Fitting a nanobody to a radical SAM protein

A tryptophan sits in a helix near the end of the target chain, beside strands rich in valine, leucine and phenylalanine. The target is a radical SAM core domain-containing protein from Zestosphaera tikiterensis, possibly just one domain of it, and the binder is a nanobody. Every structure and binding change here is computed, with nothing measured at the bench.

The target sequence: MPPTHIKHHHQNKLEETATYKLFIPALKGRLSVVSLTSGGIVKIDWKAWTPQVYEALTGVNGVKAVERVKENVKLVNELSTSRPEPPLLVVSTLLVPGYVTIEEVEHIAEFLANVNPNIPYVLLAFYPKHLMSDLPTTSREHAFKAYEVARNAGLKEVFIGNVWLLSNSYTVKT

The starting nanobody: EVQLVESGGGVVQPGGSLRLSCVASRIDVGNSEMAWYRQTPGNQRDWLATILLGIFTSYADSVKGRFTVSRDNAKNTVYLQMNSLRPEDTALYYCRDDWGEYWGQGTLVTVSS

Numbering runs sequentially along each chain, without an antibody scheme. Substitutions are always in the nanobody, whose binding loops are CDR1, CDR2 and CDR3, and the residues they contact belong to the target. Each round is compared with the reference, the best design up to that point.

Leu52→Tyr + Leu53→Phe changes neighbouring CDR2 leucines, the first resting on the target's Val90 and the second on Val122 and Phe159. Does the prediction favour this pair or disfavour it? It disfavours it. No reliable pose emerges, so there are no new contacts to read, though two rings may be too bulky here.

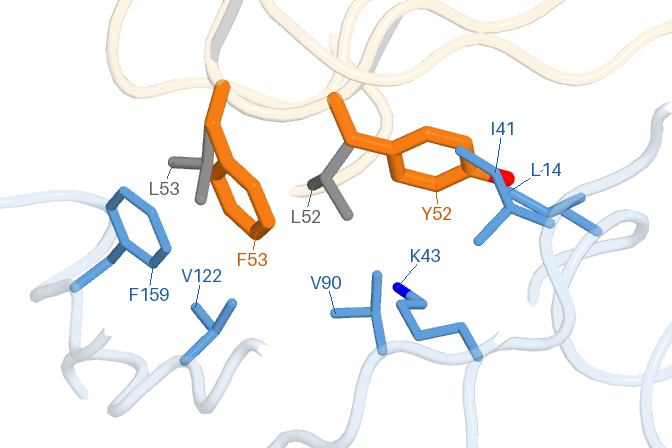
Leu52→Tyr + Leu53→Phe laid onto the earlier pose near Val90, Val122 and Phe159, with old side chains gray, new ones orange and target residues blue. Throughout, dashed lines are the polar contacts of just the one model drawn; the description keeps to bonds found in a majority of the models.

Leu53→His + Glu101→Tyr replaces that second leucine and a CDR3 glutamate hydrogen-bonded to the target's His10. Is predicted binding better afterwards, or not? It is about the same, and the reference stays. His53 lies against Val122 and Leu124, while Tyr101 finds no lasting partner. Contacts gained elsewhere as the nanobody shifts may offset those lost.

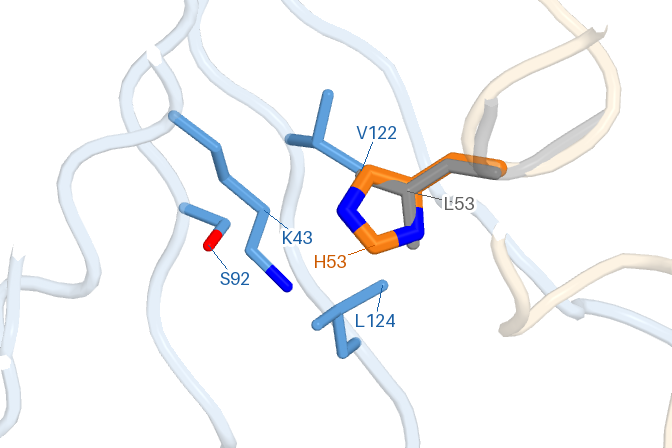
Leu53→His by the target's Val122 and Leu124, with the old binder laid onto the new pose.

In CDR2, Thr57→Ile + Ser58→Asp alters a threonine that grazes the target's Gly39, Ile41 and Pro86 and a serine that sits against Ile41. With only this difference, would modelled binding remain the same? No, it would decrease. The pose is uncertain, but a charge beside oily Ile41 is a plausible cost.

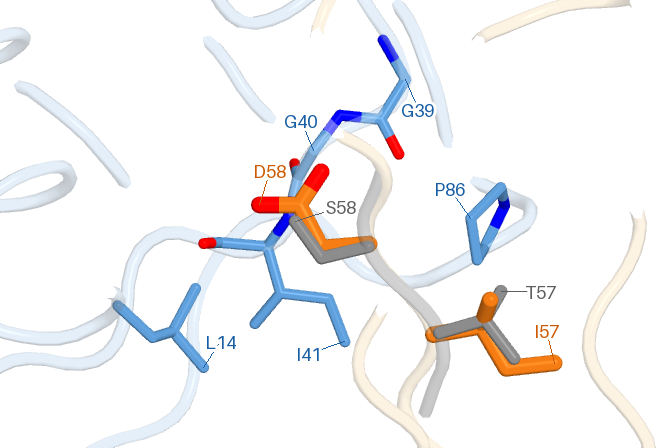
Thr57→Ile + Ser58→Asp laid onto the earlier pose near the target's Gly39, Ile41 and Pro86.

Phe56→Trp + Gly100→Leu involves a CDR2 ring nestled among the target's Pro87, Val90, Pro120 and Phe159, and a CDR3 glycine whose backbone bonds to Lys129. How does this variant compare in predicted affinity? It far outperforms the reference and takes its place. Trp56 covers the same patch with a broader ring. Leu100 keeps the backbone bond and reaches Tyr127, Asn162, Trp164 and Leu165. Both probably bury more nonpolar surface, and the credit cannot be divided.

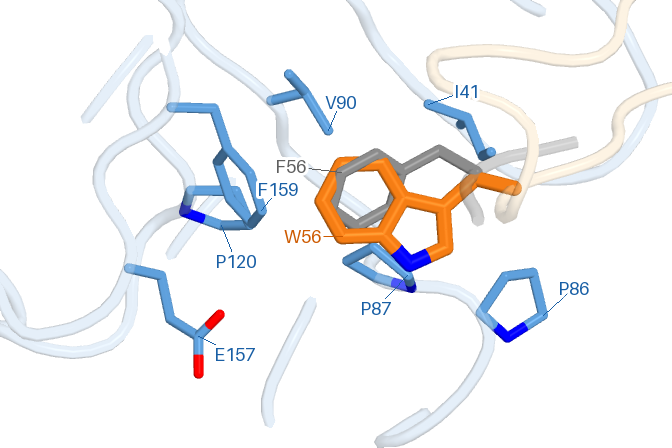
Phe56→Trp among the target's Pro87, Val90, Pro120 and Phe159.

Thr57→Phe + Trp99→Leu pairs the lightly engaged threonine with a CDR3 tryptophan spanning the target's Val122, Leu124, Gly161 and Asn162. Is the association expected to weaken or strengthen? It weakens. Leu99 retains only Leu124, and Phe57 just skims Gly39. Leucine seems too small to cover what the tryptophan did.

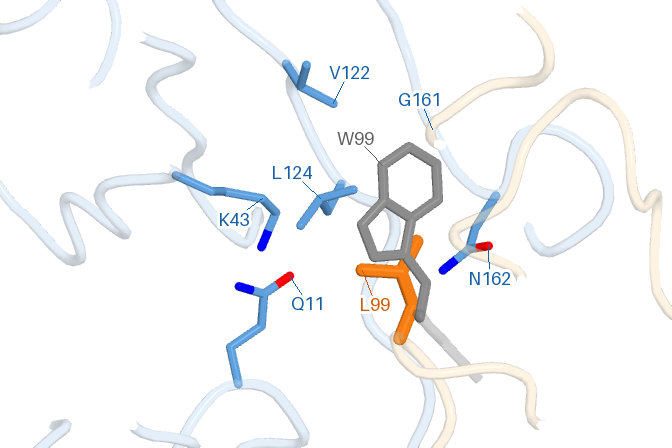
Trp99→Leu beside the target's Val122, Leu124, Gly161 and Asn162.

Asp28→Leu + Thr57→Ile changes a CDR1 aspartate lying against the target's Trp164, along with the threonine at the fringe of Ile41 and Pro86. Does the model favour the pair or disfavour it? It favours it, and both are carried forward. Leu28 still meets Trp164 and Ile57 hardly reaches Pro86, so the contacts leave the gain unexplained. Ile57's presence here does point to Asp58 as the earlier liability.

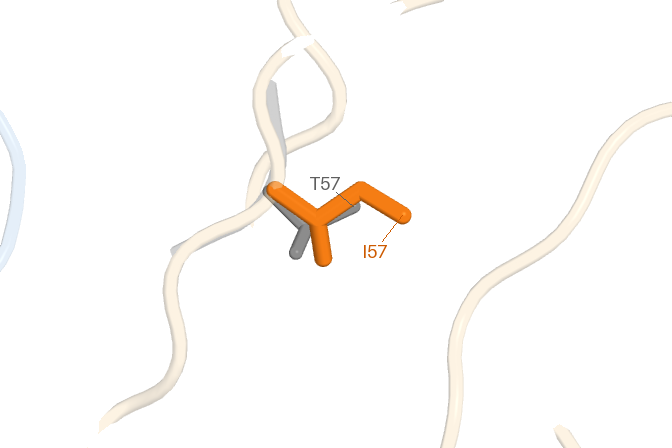
Thr57→Ile, with no target residue near enough to draw.

Trp99→Leu + Glu101→Arg removes the tryptophan over the target's Val122, Leu124 and Gly161, and reverses the charge of a residue whose backbone now bonds to Lys129. Is computed binding better, or not? It is much worse, with no trustworthy pose. Losing the ring is again suspect, and arginine near a lysine may add repulsion.

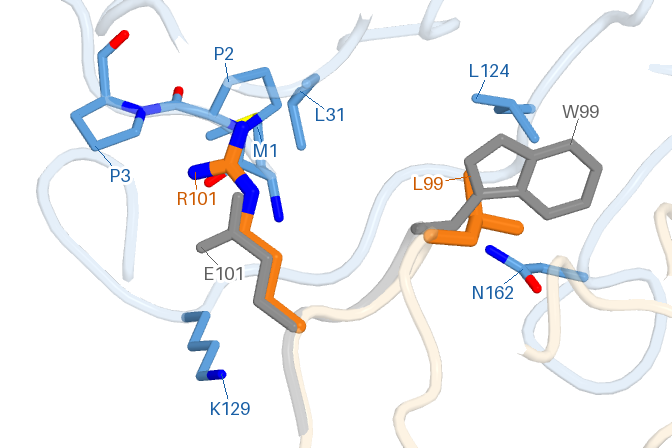
Trp99→Leu + Glu101→Arg laid onto the earlier pose near the target's Leu124, Lys129 and Asn162.

Glu33→Asp + Tyr102→Phe trims a CDR1 acid salt-bridged to the target's Lys43 and a CDR3 ring resting on Lys129. Would predicted binding stay the same? No, it would increase, making this the reference. Asp33 preserves the bridge, and Phe102 touches Tyr127 as well as Lys129. Shedding the hydroxyl may let the ring settle closer, though the shorter acid could matter too.

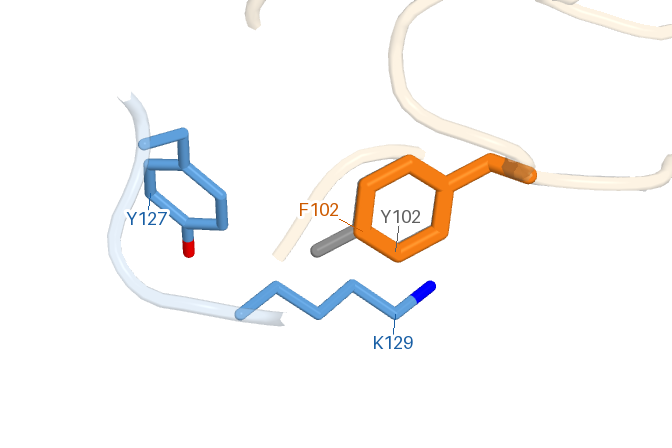
Tyr102→Phe by the target's Tyr127 and Lys129, with the old binder laid onto the new pose.

Leu53→Tyr + Ser58→Arg enlarges CDR2 residues that touch the target's Phe159 and its Gly40 and Ile41, respectively. How does the modelled affinity compare? It falls far short of the reference. Tyr53 adds a hydrogen bond to the Ile160 backbone, but Arg58 comes close to the target's Arg83, and contacts with Gly161 and Lys129 disappear elsewhere. Repulsion between the arginines is a likely contributor.

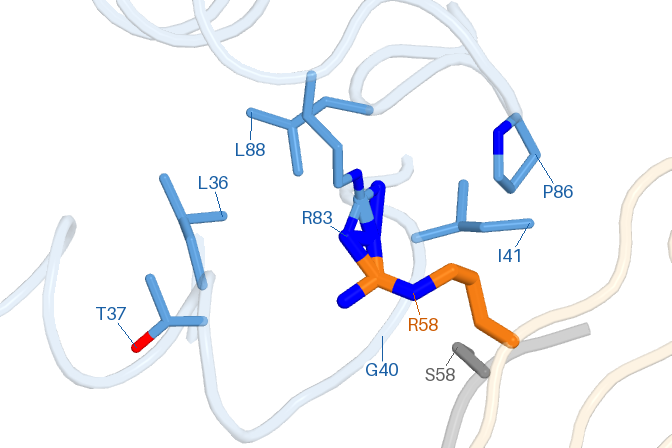
Ser58→Arg near the target's Ile41, Arg83 and Pro86.

Ile27→Trp + Asp33→Tyr puts rings in place of a CDR1 isoleucine against the target's Trp164 and the acid paired with Lys43. Does this weaken or strengthen the predicted association? It weakens it greatly. Both rings touch the same partners, but the salt bridge is gone, as is the binder's Trp56 contact with Val90. Nonpolar contact seems a poor trade for charge pairing at Lys43.

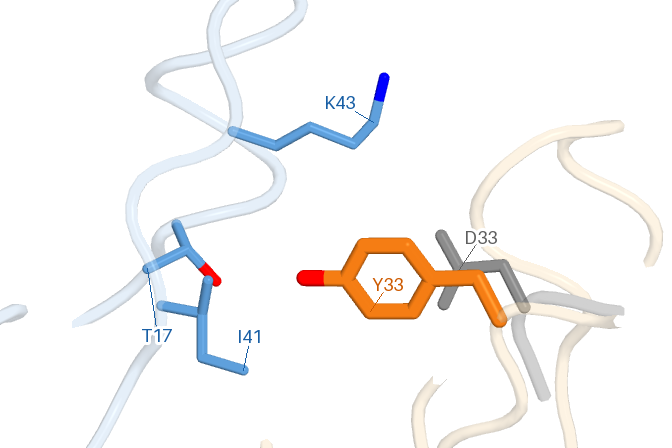
Asp33→Tyr beside the target's Ile41 and Lys43.

Tyr59→Trp + Phe102→Leu changes a CDR2 residue that only brushes the target's Ser38, and the ring against Tyr127 and Lys129. Does the calculation favour this or disfavour it? It strongly disfavours it. Trp59 remains peripheral, while Leu102 loses hold of the target and the binder's Glu101 loses its backbone bond to Lys129. The missing ring probably helped seat CDR3.

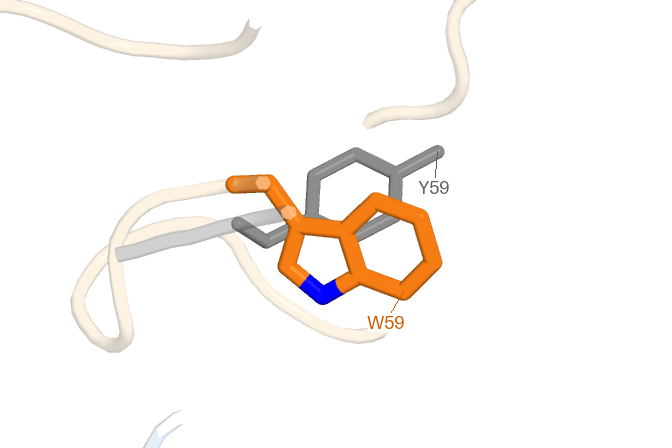
Tyr59→Trp, with no target residue within drawing range.

Ile27→Met + Asn31→Met replaces the isoleucine at the target's Trp164 and a CDR1 asparagine hydrogen-bonded to the backbone of Ile160, Asn162 and Val163. Is predicted binding better, or not? It is worse. Both methionines touch Trp164, but Met31 keeps only the bond from its own backbone to Asn162. Exposed backbone needs polar partners, which methionine's side chain is poorly equipped to supply.

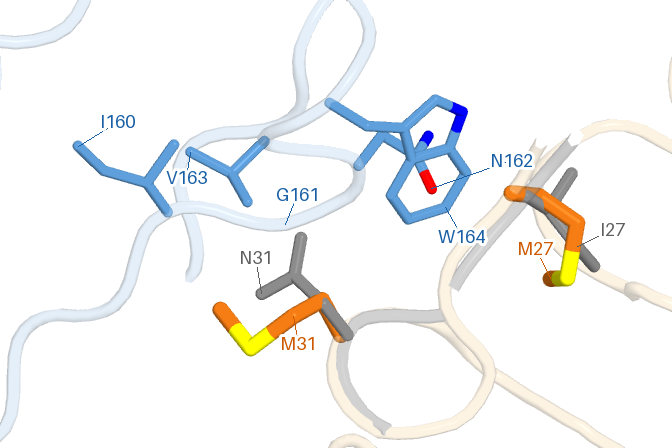
Ile27→Met + Asn31→Met along the target's Ile160 to Trp164.

Asn31→Ser + Leu100→Pro shortens that asparagine and replaces the leucine touching the target's Tyr127, Asn162 and Trp164. Would computed binding hold steady? No, it would drop sharply. Ser31 bonds to Asn162 and Val163 but misses Ile160, and Pro100 retains only Tyr127. The binder's Trp99 also leaves Val122 and Leu124, suggesting that proline distorts CDR3.

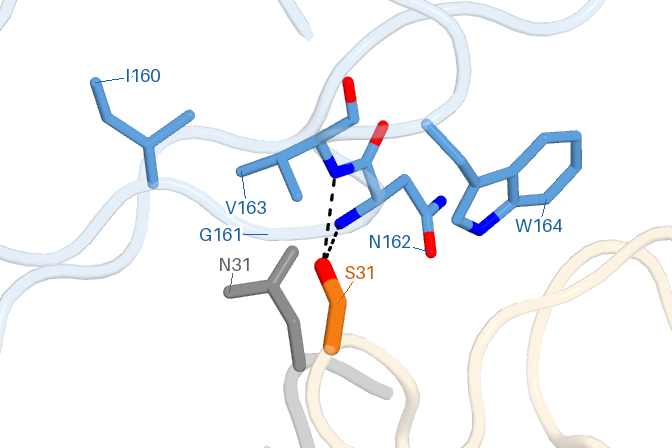
Asn31→Ser beside the target's Ile160, Asn162 and Val163.

Arg26→Ser + Tyr59→Asn concerns residues in CDR1 and CDR2 that make glancing contact with the target's Trp164 and Ser38, respectively. How does the expected affinity compare? It matches the reference closely and is not adopted. Ser26 bonds to Trp164 through its backbone, and Asn59 has no persistent contact. Neither original side chain appears essential.

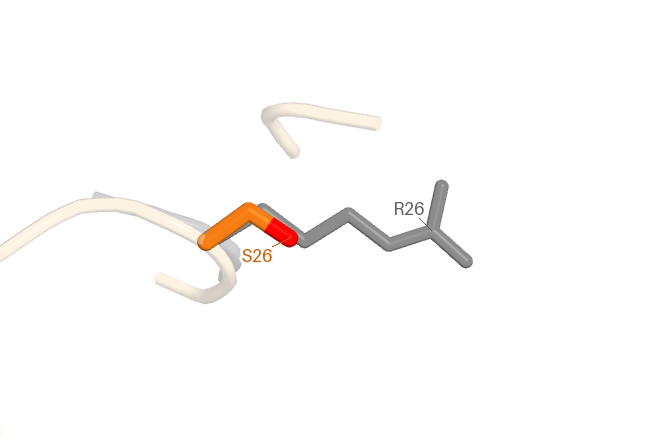
Arg26→Ser, with no target residue close enough to show.

Arg26→Asn + Asp33→Ser changes the same marginal arginine and the acid bridging to the target's Lys43. Is the modelled association weaker or stronger? Much weaker, and the nanobody sits differently. Asn26 touches and bonds to Trp164, while Ser33 merely grazes Ser38. Since position 26 tolerated serine, the lost salt bridge is the likelier cause.

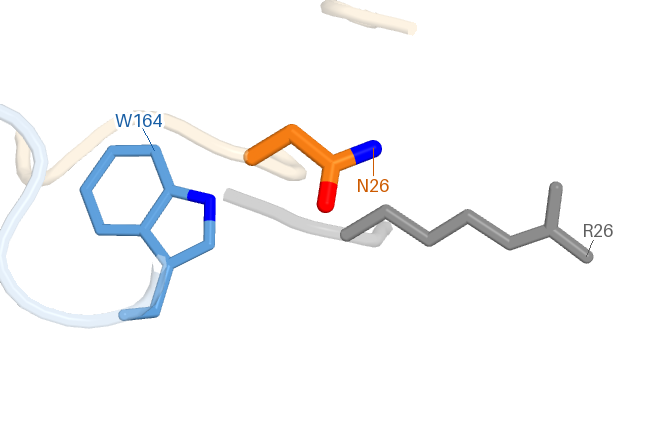
Arg26→Asn next to the target's Trp164.

In CDR3, Arg96→Tyr + Phe102→Glu replaces an arginine with no regular target partner and the ring at the target's Tyr127 and Lys129. Does the prediction favour the pair or disfavour it? It disfavours it heavily. Tyr96 stays unengaged. Glu102 forms a salt bridge with Lys129, yet the Tyr127 contact and the backbone bond from the binder's Glu101 vanish, as with Leu102. A new charge pair apparently cannot replace the ring.

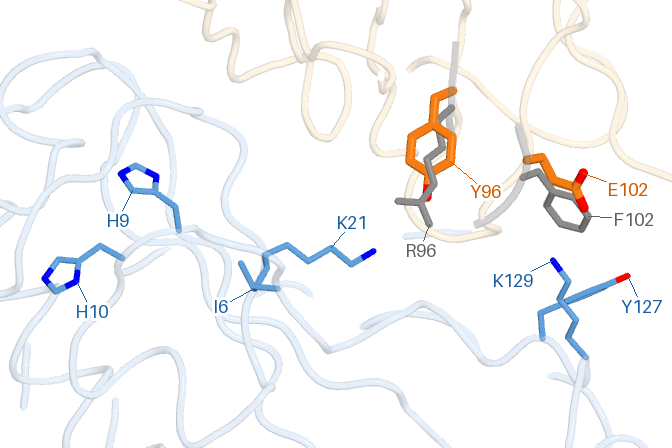
Arg96→Tyr + Phe102→Glu near the target's Tyr127 and Lys129.

Leu28→Glu + Tyr59→Thr swaps the leucine against the target's Trp164 and the tyrosine skirting Ser38. Is predicted binding better, or not? It is essentially unchanged, so the reference stands. Both contacts persist. Glutamate's methylene groups may serve much as leucine does, which argues against position 28 needing a purely oily residue.

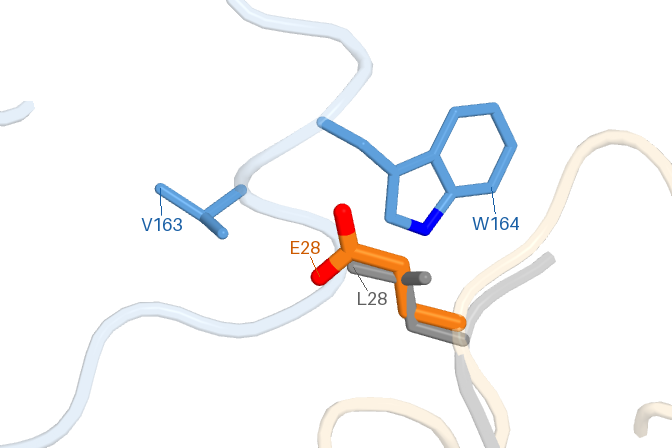
Leu28→Glu beside the target's Val163 and Trp164.

Leu52→Val + Ile57→Leu alters the CDR2 leucine on the target's Val90 and the isoleucine at the edge of Gly39 and Pro86. Would modelled binding remain the same? Yes, roughly, and the reference is kept. Val52 leaves Val90 and just reaches Ile41 and Lys43, while Leu57 stays marginal. A new bond from the binder's Ser58 to the Gly39 backbone may compensate.

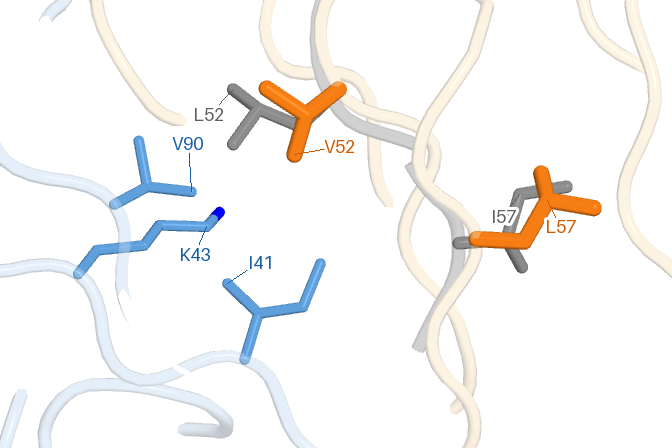
Leu52→Val + Ile57→Leu near the target's Ile41, Lys43 and Val90.

The best design overall carries Asp28→Leu + Glu33→Asp + Phe56→Trp + Thr57→Ile + Gly100→Leu + Tyr102→Phe. Its interface is confidently modelled, and its predicted binding is far better than the starting nanobody's.

Its sequence: EVQLVESGGGVVQPGGSLRLSCVASRILVGNSDMAWYRQTPGNQRDWLATILLGIWISYADSVKGRFTVSRDNAKNTVYLQMNSLRPEDTALYYCRDDWLEFWGQGTLVTVSS

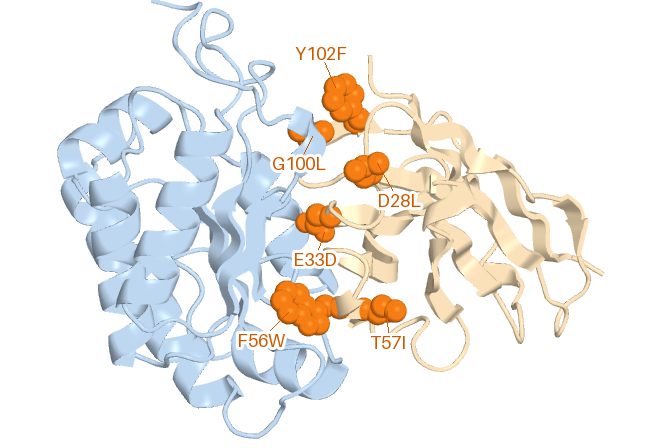
The final complex, with the target pale blue, the binder pale orange and side chains that differ from the start as orange spheres.

What does this target want from a binder? With substitutions made in pairs, single positions remain inferences, but the predictions favour broad nonpolar side chains at the core. The binder's Trp56 covers the target's Pro87, Val90, Pro120 and Phe159, and Trp99 covers Val122, Leu124 and Gly161. Leu100 reaches between the target's Tyr127 and Trp164, with a ring at binder position 102 against Tyr127 and Lys129.

They also favour specific polar anchors: an acid at binder position 33 for the target's Lys43, and asparagine at 31 for the backbone around Asn162. Ile27 is worth keeping against the target's Trp164, while binder positions 26, 28, 57 and 59 accept some variety.

The predictions argue against shrinking the binder's Trp99, proline at 100, and losing the ring at 102 or the acid at 33. They also discourage large rings at 52 and 53, and either charge at 58, where small, neutral serine sits against the target's Ile41.